# Minibinder substitutions against the GliP carrier domain

The target is the carrier domain of the nonribosomal peptide synthetase GliP from *Aspergillus fumigatus*.

Target sequence: RRLVGILQREMATCLGVSLDEFPCSVSFFEAGGDSIQAWRLSRQLKRVGLEVPICNIFDHPTAQDLAQRLYRQV

Starting binder sequence: SRKIRIFLDIADFIFKNPENIRSPEEGVEILEDFLDVLKEAAKTDSEEEVRRSARRLLEILDIAEGNSDEKIREGAREVRKRLEEFVPQ

A model of the two together, with the target as the first chain:
């Protein structure tokens, strides 16, 4: 719940778009993200206390899907 | 492993297209991340796979040591030293 919002906000920041332009169901890569931005996202998430390997971003590229993956990981 | 391959592709692209590096510190961070990924992979991957990945990192370090920014060149030399201590060639 709160995790989805955190991921959505960080993804939008990484892409340089507003939160309104990046719903939690939209793929990071379909919204314009590339591998370098995915790496930068992984680094930013680590800074806020979330260990998110870059592979998880490729496998779960929406804020919604990635949040579900991370809930299972705890 | 897939994680190593992803990092190899990112590092190779960045150092061949250095305009994408936002700061010298970012360039050094990608090299350090790759070394960390290699160290983790060595716990489970075969010696042959680890050495192959180390050779790829050495090639990327060669590119980074030709970078116009002195901090990137110095960072690449330090990462090379750490790599050679971990996987002697």

All structures and binding changes described here are computed predictions, not experimental observations.

## Candidate 1

What happens when the binder's second helix receives p.Glu26Ser and p.Ile30Tyr?

Result: The pair is predicted to diminish binding relative to the starting design, which remains the incumbent. Binder Glu26 and Ile30 both rest against target Trp39, and Glu26 forms a salt bridge with target Arg40. The candidate has no reliable bound position. Lost charge or crowding by tyrosine could be responsible.

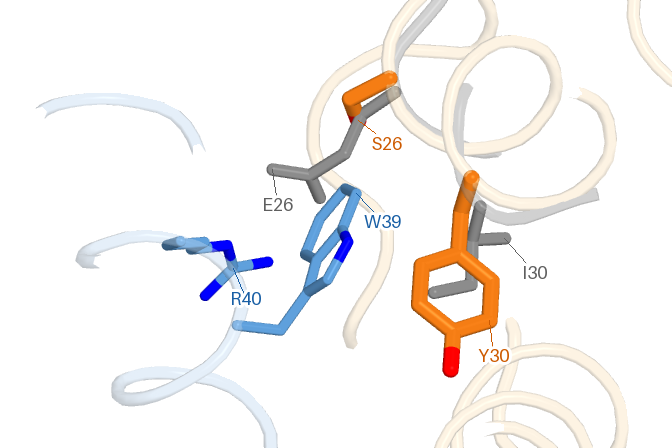
Substitutions p.Glu26Ser and p.Ile30Tyr overlaid on the incumbent's pose, with old side chains gray, new ones orange, and target Trp39 and Arg40 blue. These views use one predicted model apiece and draw its polar contacts as dashes; the text goes by what most predictions agree on, which may be fewer bonds.

## Candidate 2

How does the binder fare with p.Arg22Lys in a loop and p.Glu26Gln in helix 2?

Result: It is a poorer predicted binder and is set aside. In the incumbent, binder Arg22 lies against the similarly charged target Arg40, while Glu26 supplies an opposite charge. Lysine preserves the positive charge and glutamine removes the negative one, plausibly leaving repulsion uncompensated, though the new complex is too uncertain to inspect.

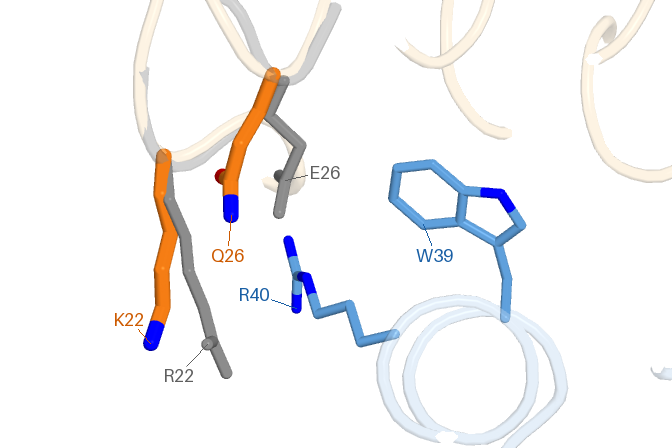
Substitutions p.Arg22Lys and p.Glu26Gln on the incumbent's pose, beside target Trp39 and Arg40.

## Candidate 3

What does p.Phe7Leu do in binder helix 1?

Result: Predicted binding is about the same, so the incumbent stays. Binder Phe7 contacts target Trp39 and Ile54, whereas the smaller leucine only grazes Trp39. Binder Arg2 gains a contact with target Cys55. The aromatic ring appears dispensable.

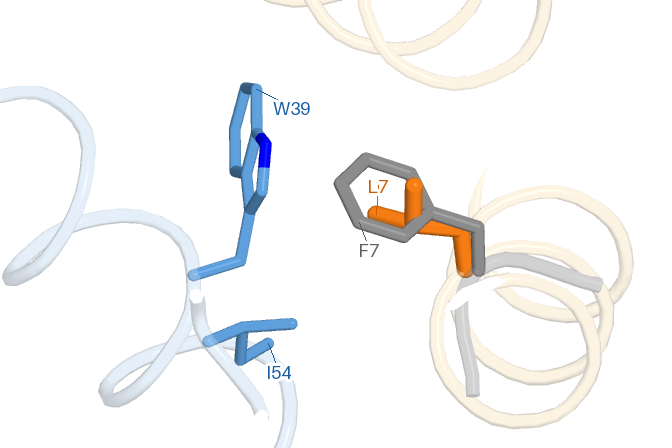
Substitution p.Phe7Leu with target Trp39 and Ile54.

## Candidate 4

How does p.Ile30Met, in binder helix 2, compare with the incumbent?

Result: It is a comparable predicted binder and is not retained. Flexible methionine meets target Trp39 as branched isoleucine does, although binder Glu29 loses its contact with that ring. Either hydrophobic side chain seems to suit position 30.

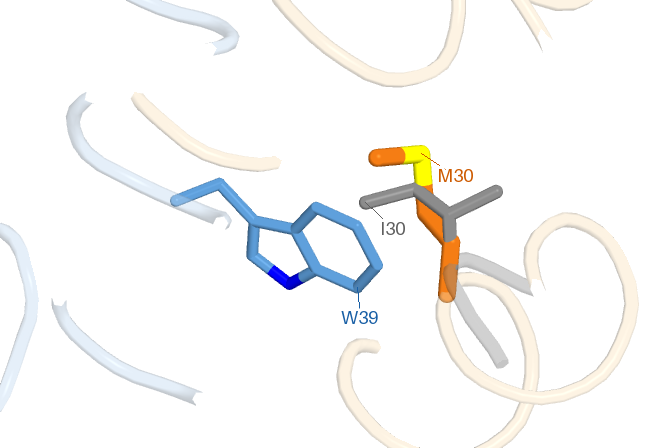
Substitution p.Ile30Met beside target Trp39.

## Candidate 5

What follows from combining p.Ile10Val and p.Phe13His in binder helix 1?

Result: Predicted binding hardly moves, and the incumbent stands. Binder Ile10 touches target Ser35, while Val10 also reaches target Ile36 and Trp39. Binder His13 preserves phenylalanine's contact with Ile36. A smaller aliphatic group and a more polar ring seem tolerated together, but the added contacts bring no net advantage.

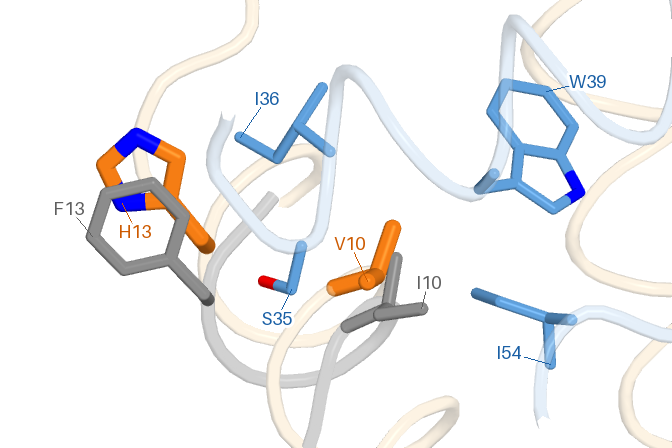
Substitutions p.Ile10Val and p.Phe13His with target Ser35, Ile36, Trp39 and Ile54.

## Candidate 6

What is the effect of p.Asn20His in the binder's loop with p.Glu26Val in helix 2?

Result: These substitutions are predicted to diminish binding, and neither is kept. Binder Asn20 contacts target Ile36 and hydrogen-bonds through its backbone to target Arg40. The candidate cannot be placed dependably, so the fate of those contacts is unknown. Valine cannot reproduce Glu26's salt bridge to Arg40, which may contribute.

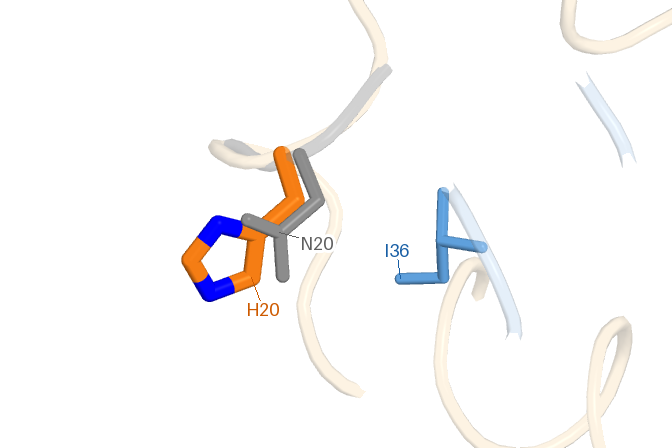
Substitution p.Asn20His on the incumbent's pose, near target Ile36.

## Candidate 7

Where does a binder with p.Ile10Thr in helix 1 and p.Glu26Ile in helix 2 rank?

Result: It is a poorer predicted binder, leaving the incumbent in place. No trustworthy complex emerges. Threonine adds polarity at the position beside target Ser35. Isoleucine might suit target Trp39 but offers target Arg40 no countercharge. Either substitution could account for the decline.

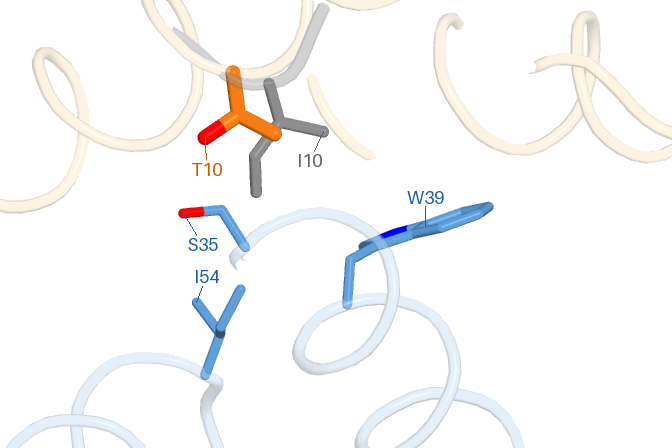
Substitution p.Ile10Thr on the incumbent's pose, with target Ser35, Trp39 and Ile54.

## Candidate 8

Does p.Arg22Gln in the binder's loop alter the prediction?

Result: Modelled binding is essentially unchanged, and Arg22 stays. Glutamine maintains the contact with target Arg40 while removing the close pairing of positive charges. That apparent repulsion therefore seems to cost little, perhaps because binder Glu26 offsets it.

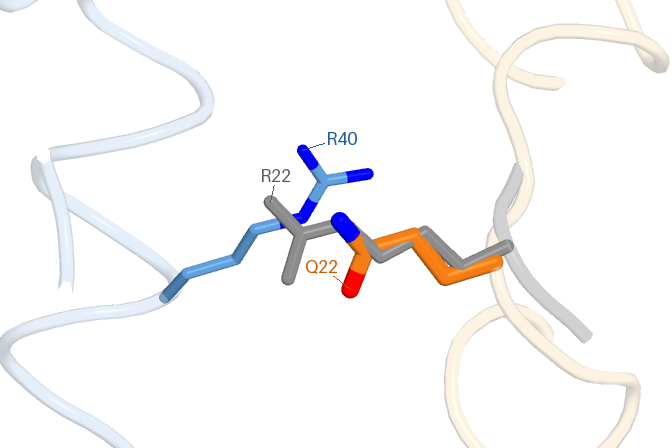
Substitution p.Arg22Gln beside target Arg40.

## Candidate 9

How do p.Arg22Lys in the loop and p.Asp33Leu in helix 2 affect the binder?

Result: Together they are predicted to diminish binding and are dropped. Binder Asp33 hydrogen-bonds to target Trp39 and lies against target Arg43, forming a salt bridge. Leucine can make neither polar interaction. This seems a likelier cause than the conservative change beside target Arg40, but the two are not separated and the candidate's placement is uncertain.

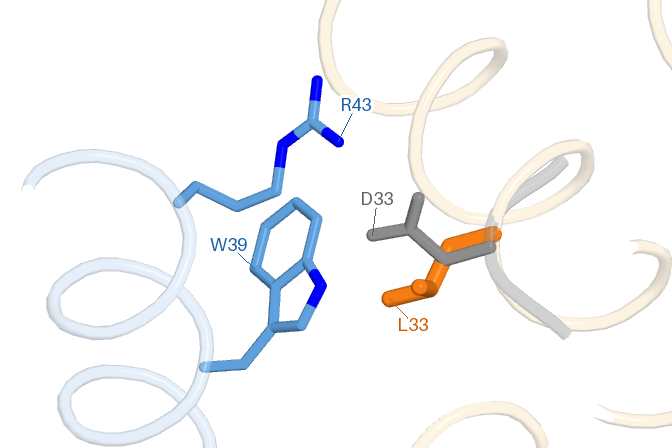
Substitution p.Asp33Leu on the incumbent's pose, with target Trp39 and Arg43.

## Candidate 10

What does p.Glu26Trp do by itself in binder helix 2?

Result: A poorer predicted binder emerges, and the incumbent holds. Glutamate's contacts with target Trp39 and Arg40 give way to an unresolved binding arrangement. Bulk may matter, but serine, glutamine, valine, isoleucine and tryptophan all remove this negative charge, and all occur in poorer candidates. The lost salt bridge is the simplest shared explanation.

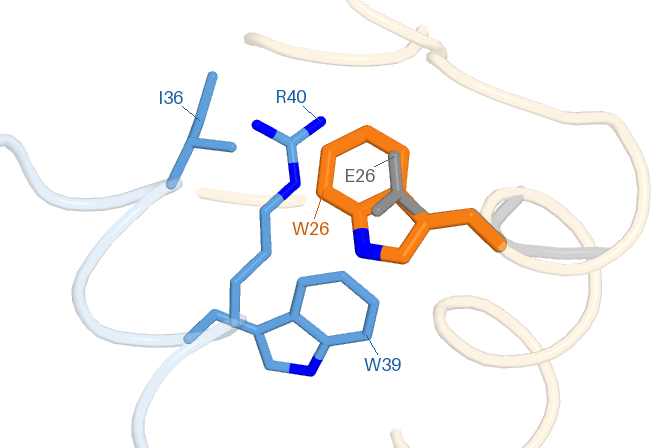
Substitution p.Glu26Trp on the incumbent's pose, with target Ile36, Trp39 and Arg40.

## Candidate 11

What comes of pairing p.Lys3Asn in binder helix 1 with p.Glu29Trp in helix 2?

Result: The pair is predicted to boost binding, and this candidate becomes the incumbent. Binder Asn3 retains lysine's contact with target Cys55 and adds a hydrogen bond to its backbone, a role suited to a short amide. Binder Trp29 still touches target Trp39 and Arg43 but gives up salt bridges to target Arg43 and Arg47. The new hydrogen bond may outweigh that loss, though neither substitution is tested alone.

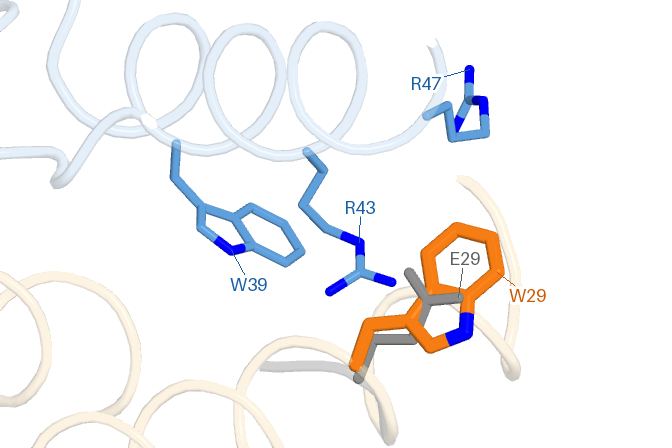
Substitution p.Glu29Trp with target Trp39, Arg43 and Arg47.

## Candidate 12

How does this incumbent respond to p.Trp29Glu and p.Ile30Met in helix 2?

Result: The candidate is a far better predicted binder, and both substitutions carry forward. Binder Glu29 keeps the contacts with target Trp39 and Arg43 and recovers the salt bridge to target Arg47. Binder Met30, like isoleucine, leans on Trp39. Elsewhere, binder Asn3 adds a hydrogen bond to target Ile54's backbone, and binder Ile10 gains contacts with target Ile36 and Trp39.

Since p.Ile30Met makes little difference in candidate 4, restored charge is a plausible explanation, although methionine may contribute in this background.

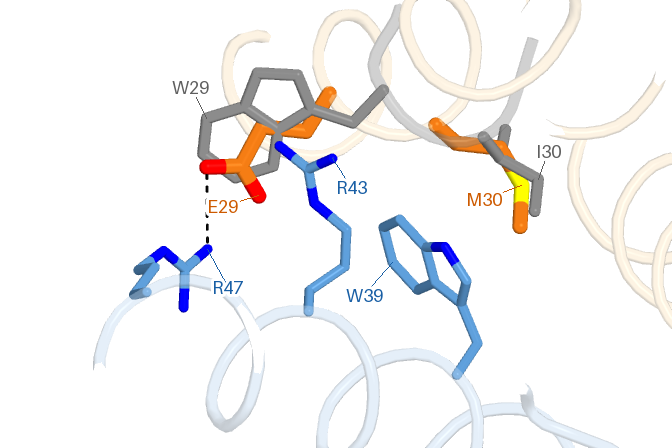
Substitutions p.Trp29Glu and p.Ile30Met with target Trp39, Arg43 and Arg47.

## Candidate 13

What is expected from p.Phe34Thr in binder helix 2?

Result: It is predicted to boost binding and joins the incumbent. Neither side chain makes a persistent target contact. Binder Glu29 gains a salt bridge to target Arg43, while binder Asn3 loses its bond to target Ile54, and binder Ile10 loses contact with target Trp39 and Ile54. These mixed changes do not explain the gain; an indirect effect on helix packing is possible.

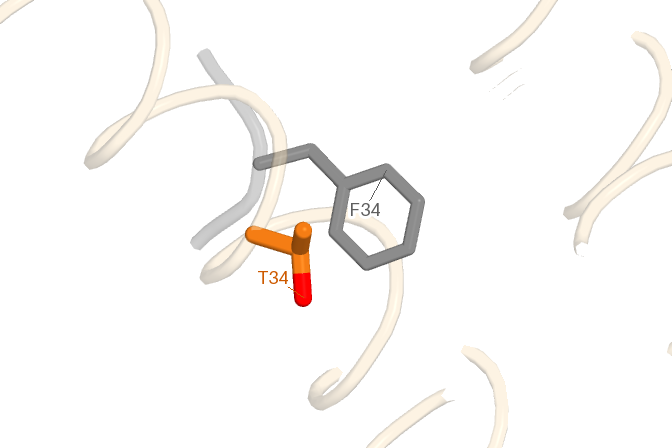
Substitution p.Phe34Thr, with no target residue near enough to draw.

## Candidate 14

How does the binder rank with p.Phe7Leu in helix 1 and p.Asn20Leu in the loop?

Result: This is a better predicted binder and takes over as the incumbent. Binder Leu7 keeps contact with target Ile54 but not Trp39. Binder Leu20 preserves the backbone hydrogen bond to target Arg40, although contacts from binder positions 20 and 14 to target Ile36 fade.

In this model, binder Glu29 picks up contact with Trp39 and a salt bridge to target Arg47, and binder Asp33 settles against target Arg43. Helix 2 may be better seated, but these contacts come and go between models, and neither substitution can take sole credit.

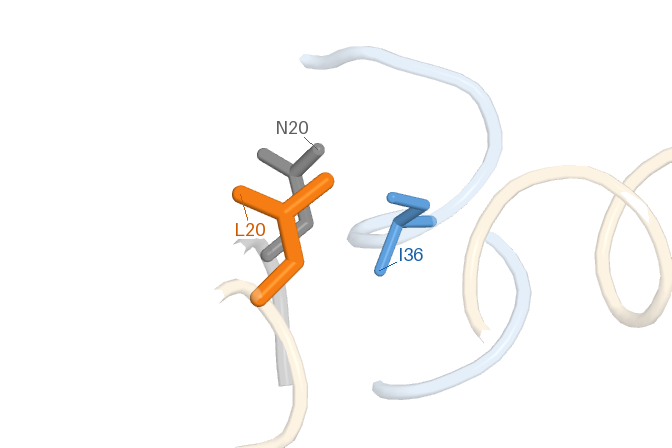
Substitution p.Asn20Leu near target Ile36.

## Candidate 15

What happens with p.Ile14Arg in binder helix 1 and p.Glu29Pro in helix 2?

Result: The combination is predicted to diminish binding sharply and is rejected. Binder Arg14 contacts target Ile36, which isoleucine only brushes. Binder Pro29 still meets target Trp39 but loses the target Arg43 contact and both salt bridges. Binder Leu20 and Arg22 also disengage from target Arg40. Proline lacks a backbone amide hydrogen and may distort the helix as well as removing its charge here.

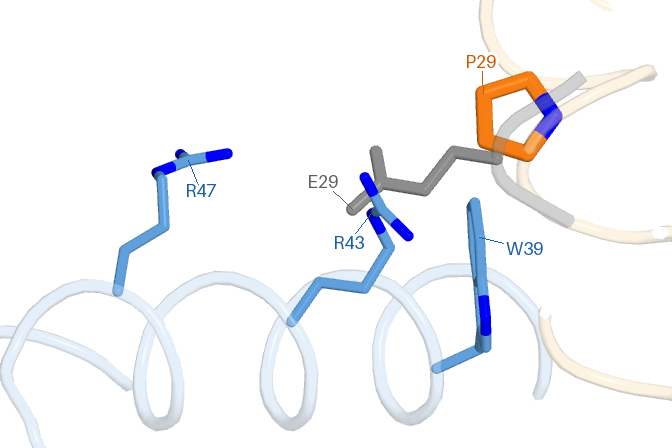
Substitution p.Glu29Pro with target Trp39, Arg43 and Arg47.

## Candidate 16

What do p.Arg2Tyr and p.Asn3Thr do at the start of binder helix 1?

Result: They make a poorer predicted binder, so the incumbent remains. Binder Tyr2 trades arginine's salt bridge with target Asp59 for a hydrogen bond and touches target Cys55. Binder Thr3 loses the bond to Cys55's backbone and merely skims target Pro53, Ile54 and Cys55. Binder Ile14 regains contact with target Ile36. Weaker polar anchoring at either substituted position could explain the outcome.

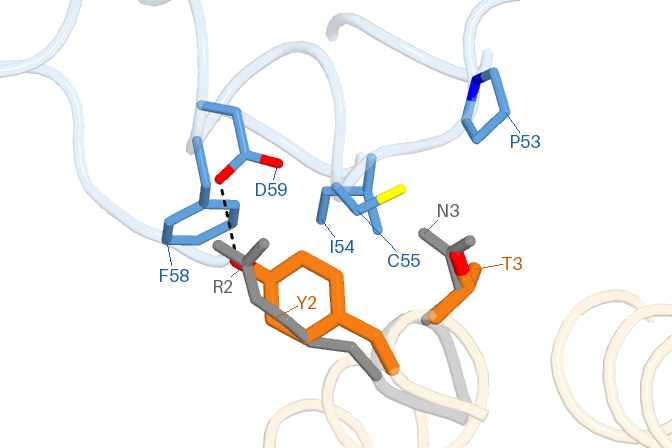
Substitutions p.Arg2Tyr and p.Asn3Thr with target Pro53, Ile54, Cys55, Phe58 and Asp59.

## Candidate 17

How does the binder fare with p.Ile10Tyr in helix 1 and p.Glu29Tyr in helix 2?

Result: It is a far poorer predicted binder, and neither substitution is kept. In the incumbent, Ile10 fits against target Ser35 and Ile36, while Glu29 touches target Trp39 and pairs with Arg43 and Arg47. No credible bound arrangement is found for the candidate. Crowding at position 10 may compound the lost charge at 29.

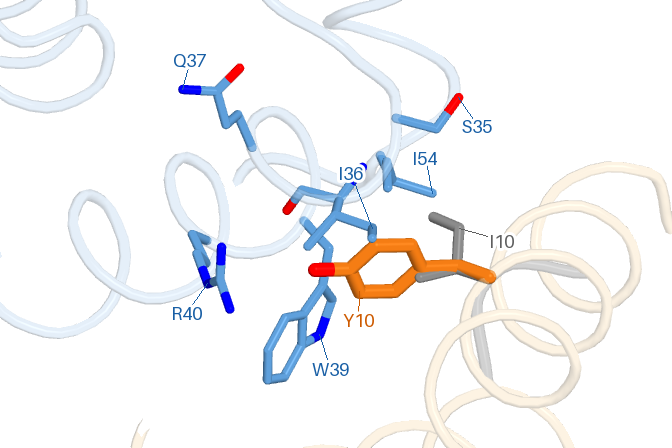
Substitution p.Ile10Tyr on the incumbent's pose, with target Ser35, Ile36, Gln37, Trp39, Arg40 and Ile54.

## What the predictions favor

The best design overall is candidate 14, a far better predicted binder than the start. It carries p.Lys3Asn, p.Phe7Leu, p.Asn20Leu, p.Ile30Met and p.Phe34Thr.

Final binder sequence: SRNIRILLDIADFIFKNPELIRSPEEGVEMLEDTLDVLKEAAKTDSEEEVRRSARRLLEILDIAEGNSDEKIREGAREVRKRLEEFVPQ

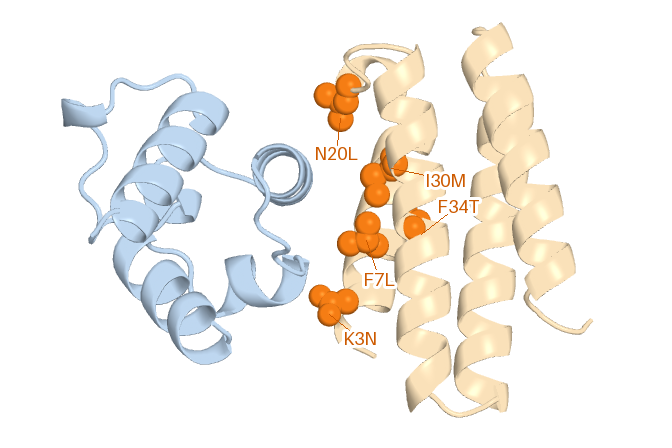
The whole final complex, with the target pale blue, the binder pale orange and side chains that differ from the start as orange spheres.

The predictions favor an acidic face on binder helix 2: Glu26 opposite target Arg40, Glu29 opposite target Arg43 and Arg47, and Asp33 opposite Arg43. All three also engage target Trp39, alongside hydrophobic methionine or isoleucine at binder position 30. Threonine is preferred to phenylalanine at binder position 34, apparently indirectly.

On binder helix 1, they favor Arg2 to pair with target Asp59 and Asn3 to hydrogen-bond to target Cys55's backbone. Nonpolar binder residues follow: Ile6 against target Ile54, Cys55 and Phe58, Leu7 against Ile54, and Ile10 and Phe13 around target Ile36. In the loop, binder position 20 reaches target Arg40 through its backbone, and position 22 accepts arginine or glutamine.

The clearest change to avoid is losing the acid at binder position 26. Paired substitutions also argue, less directly, against leucine at 33, proline at 29, tyrosines at 10 and 29 together, and replacing Arg2 and Asn3 with tyrosine and threonine.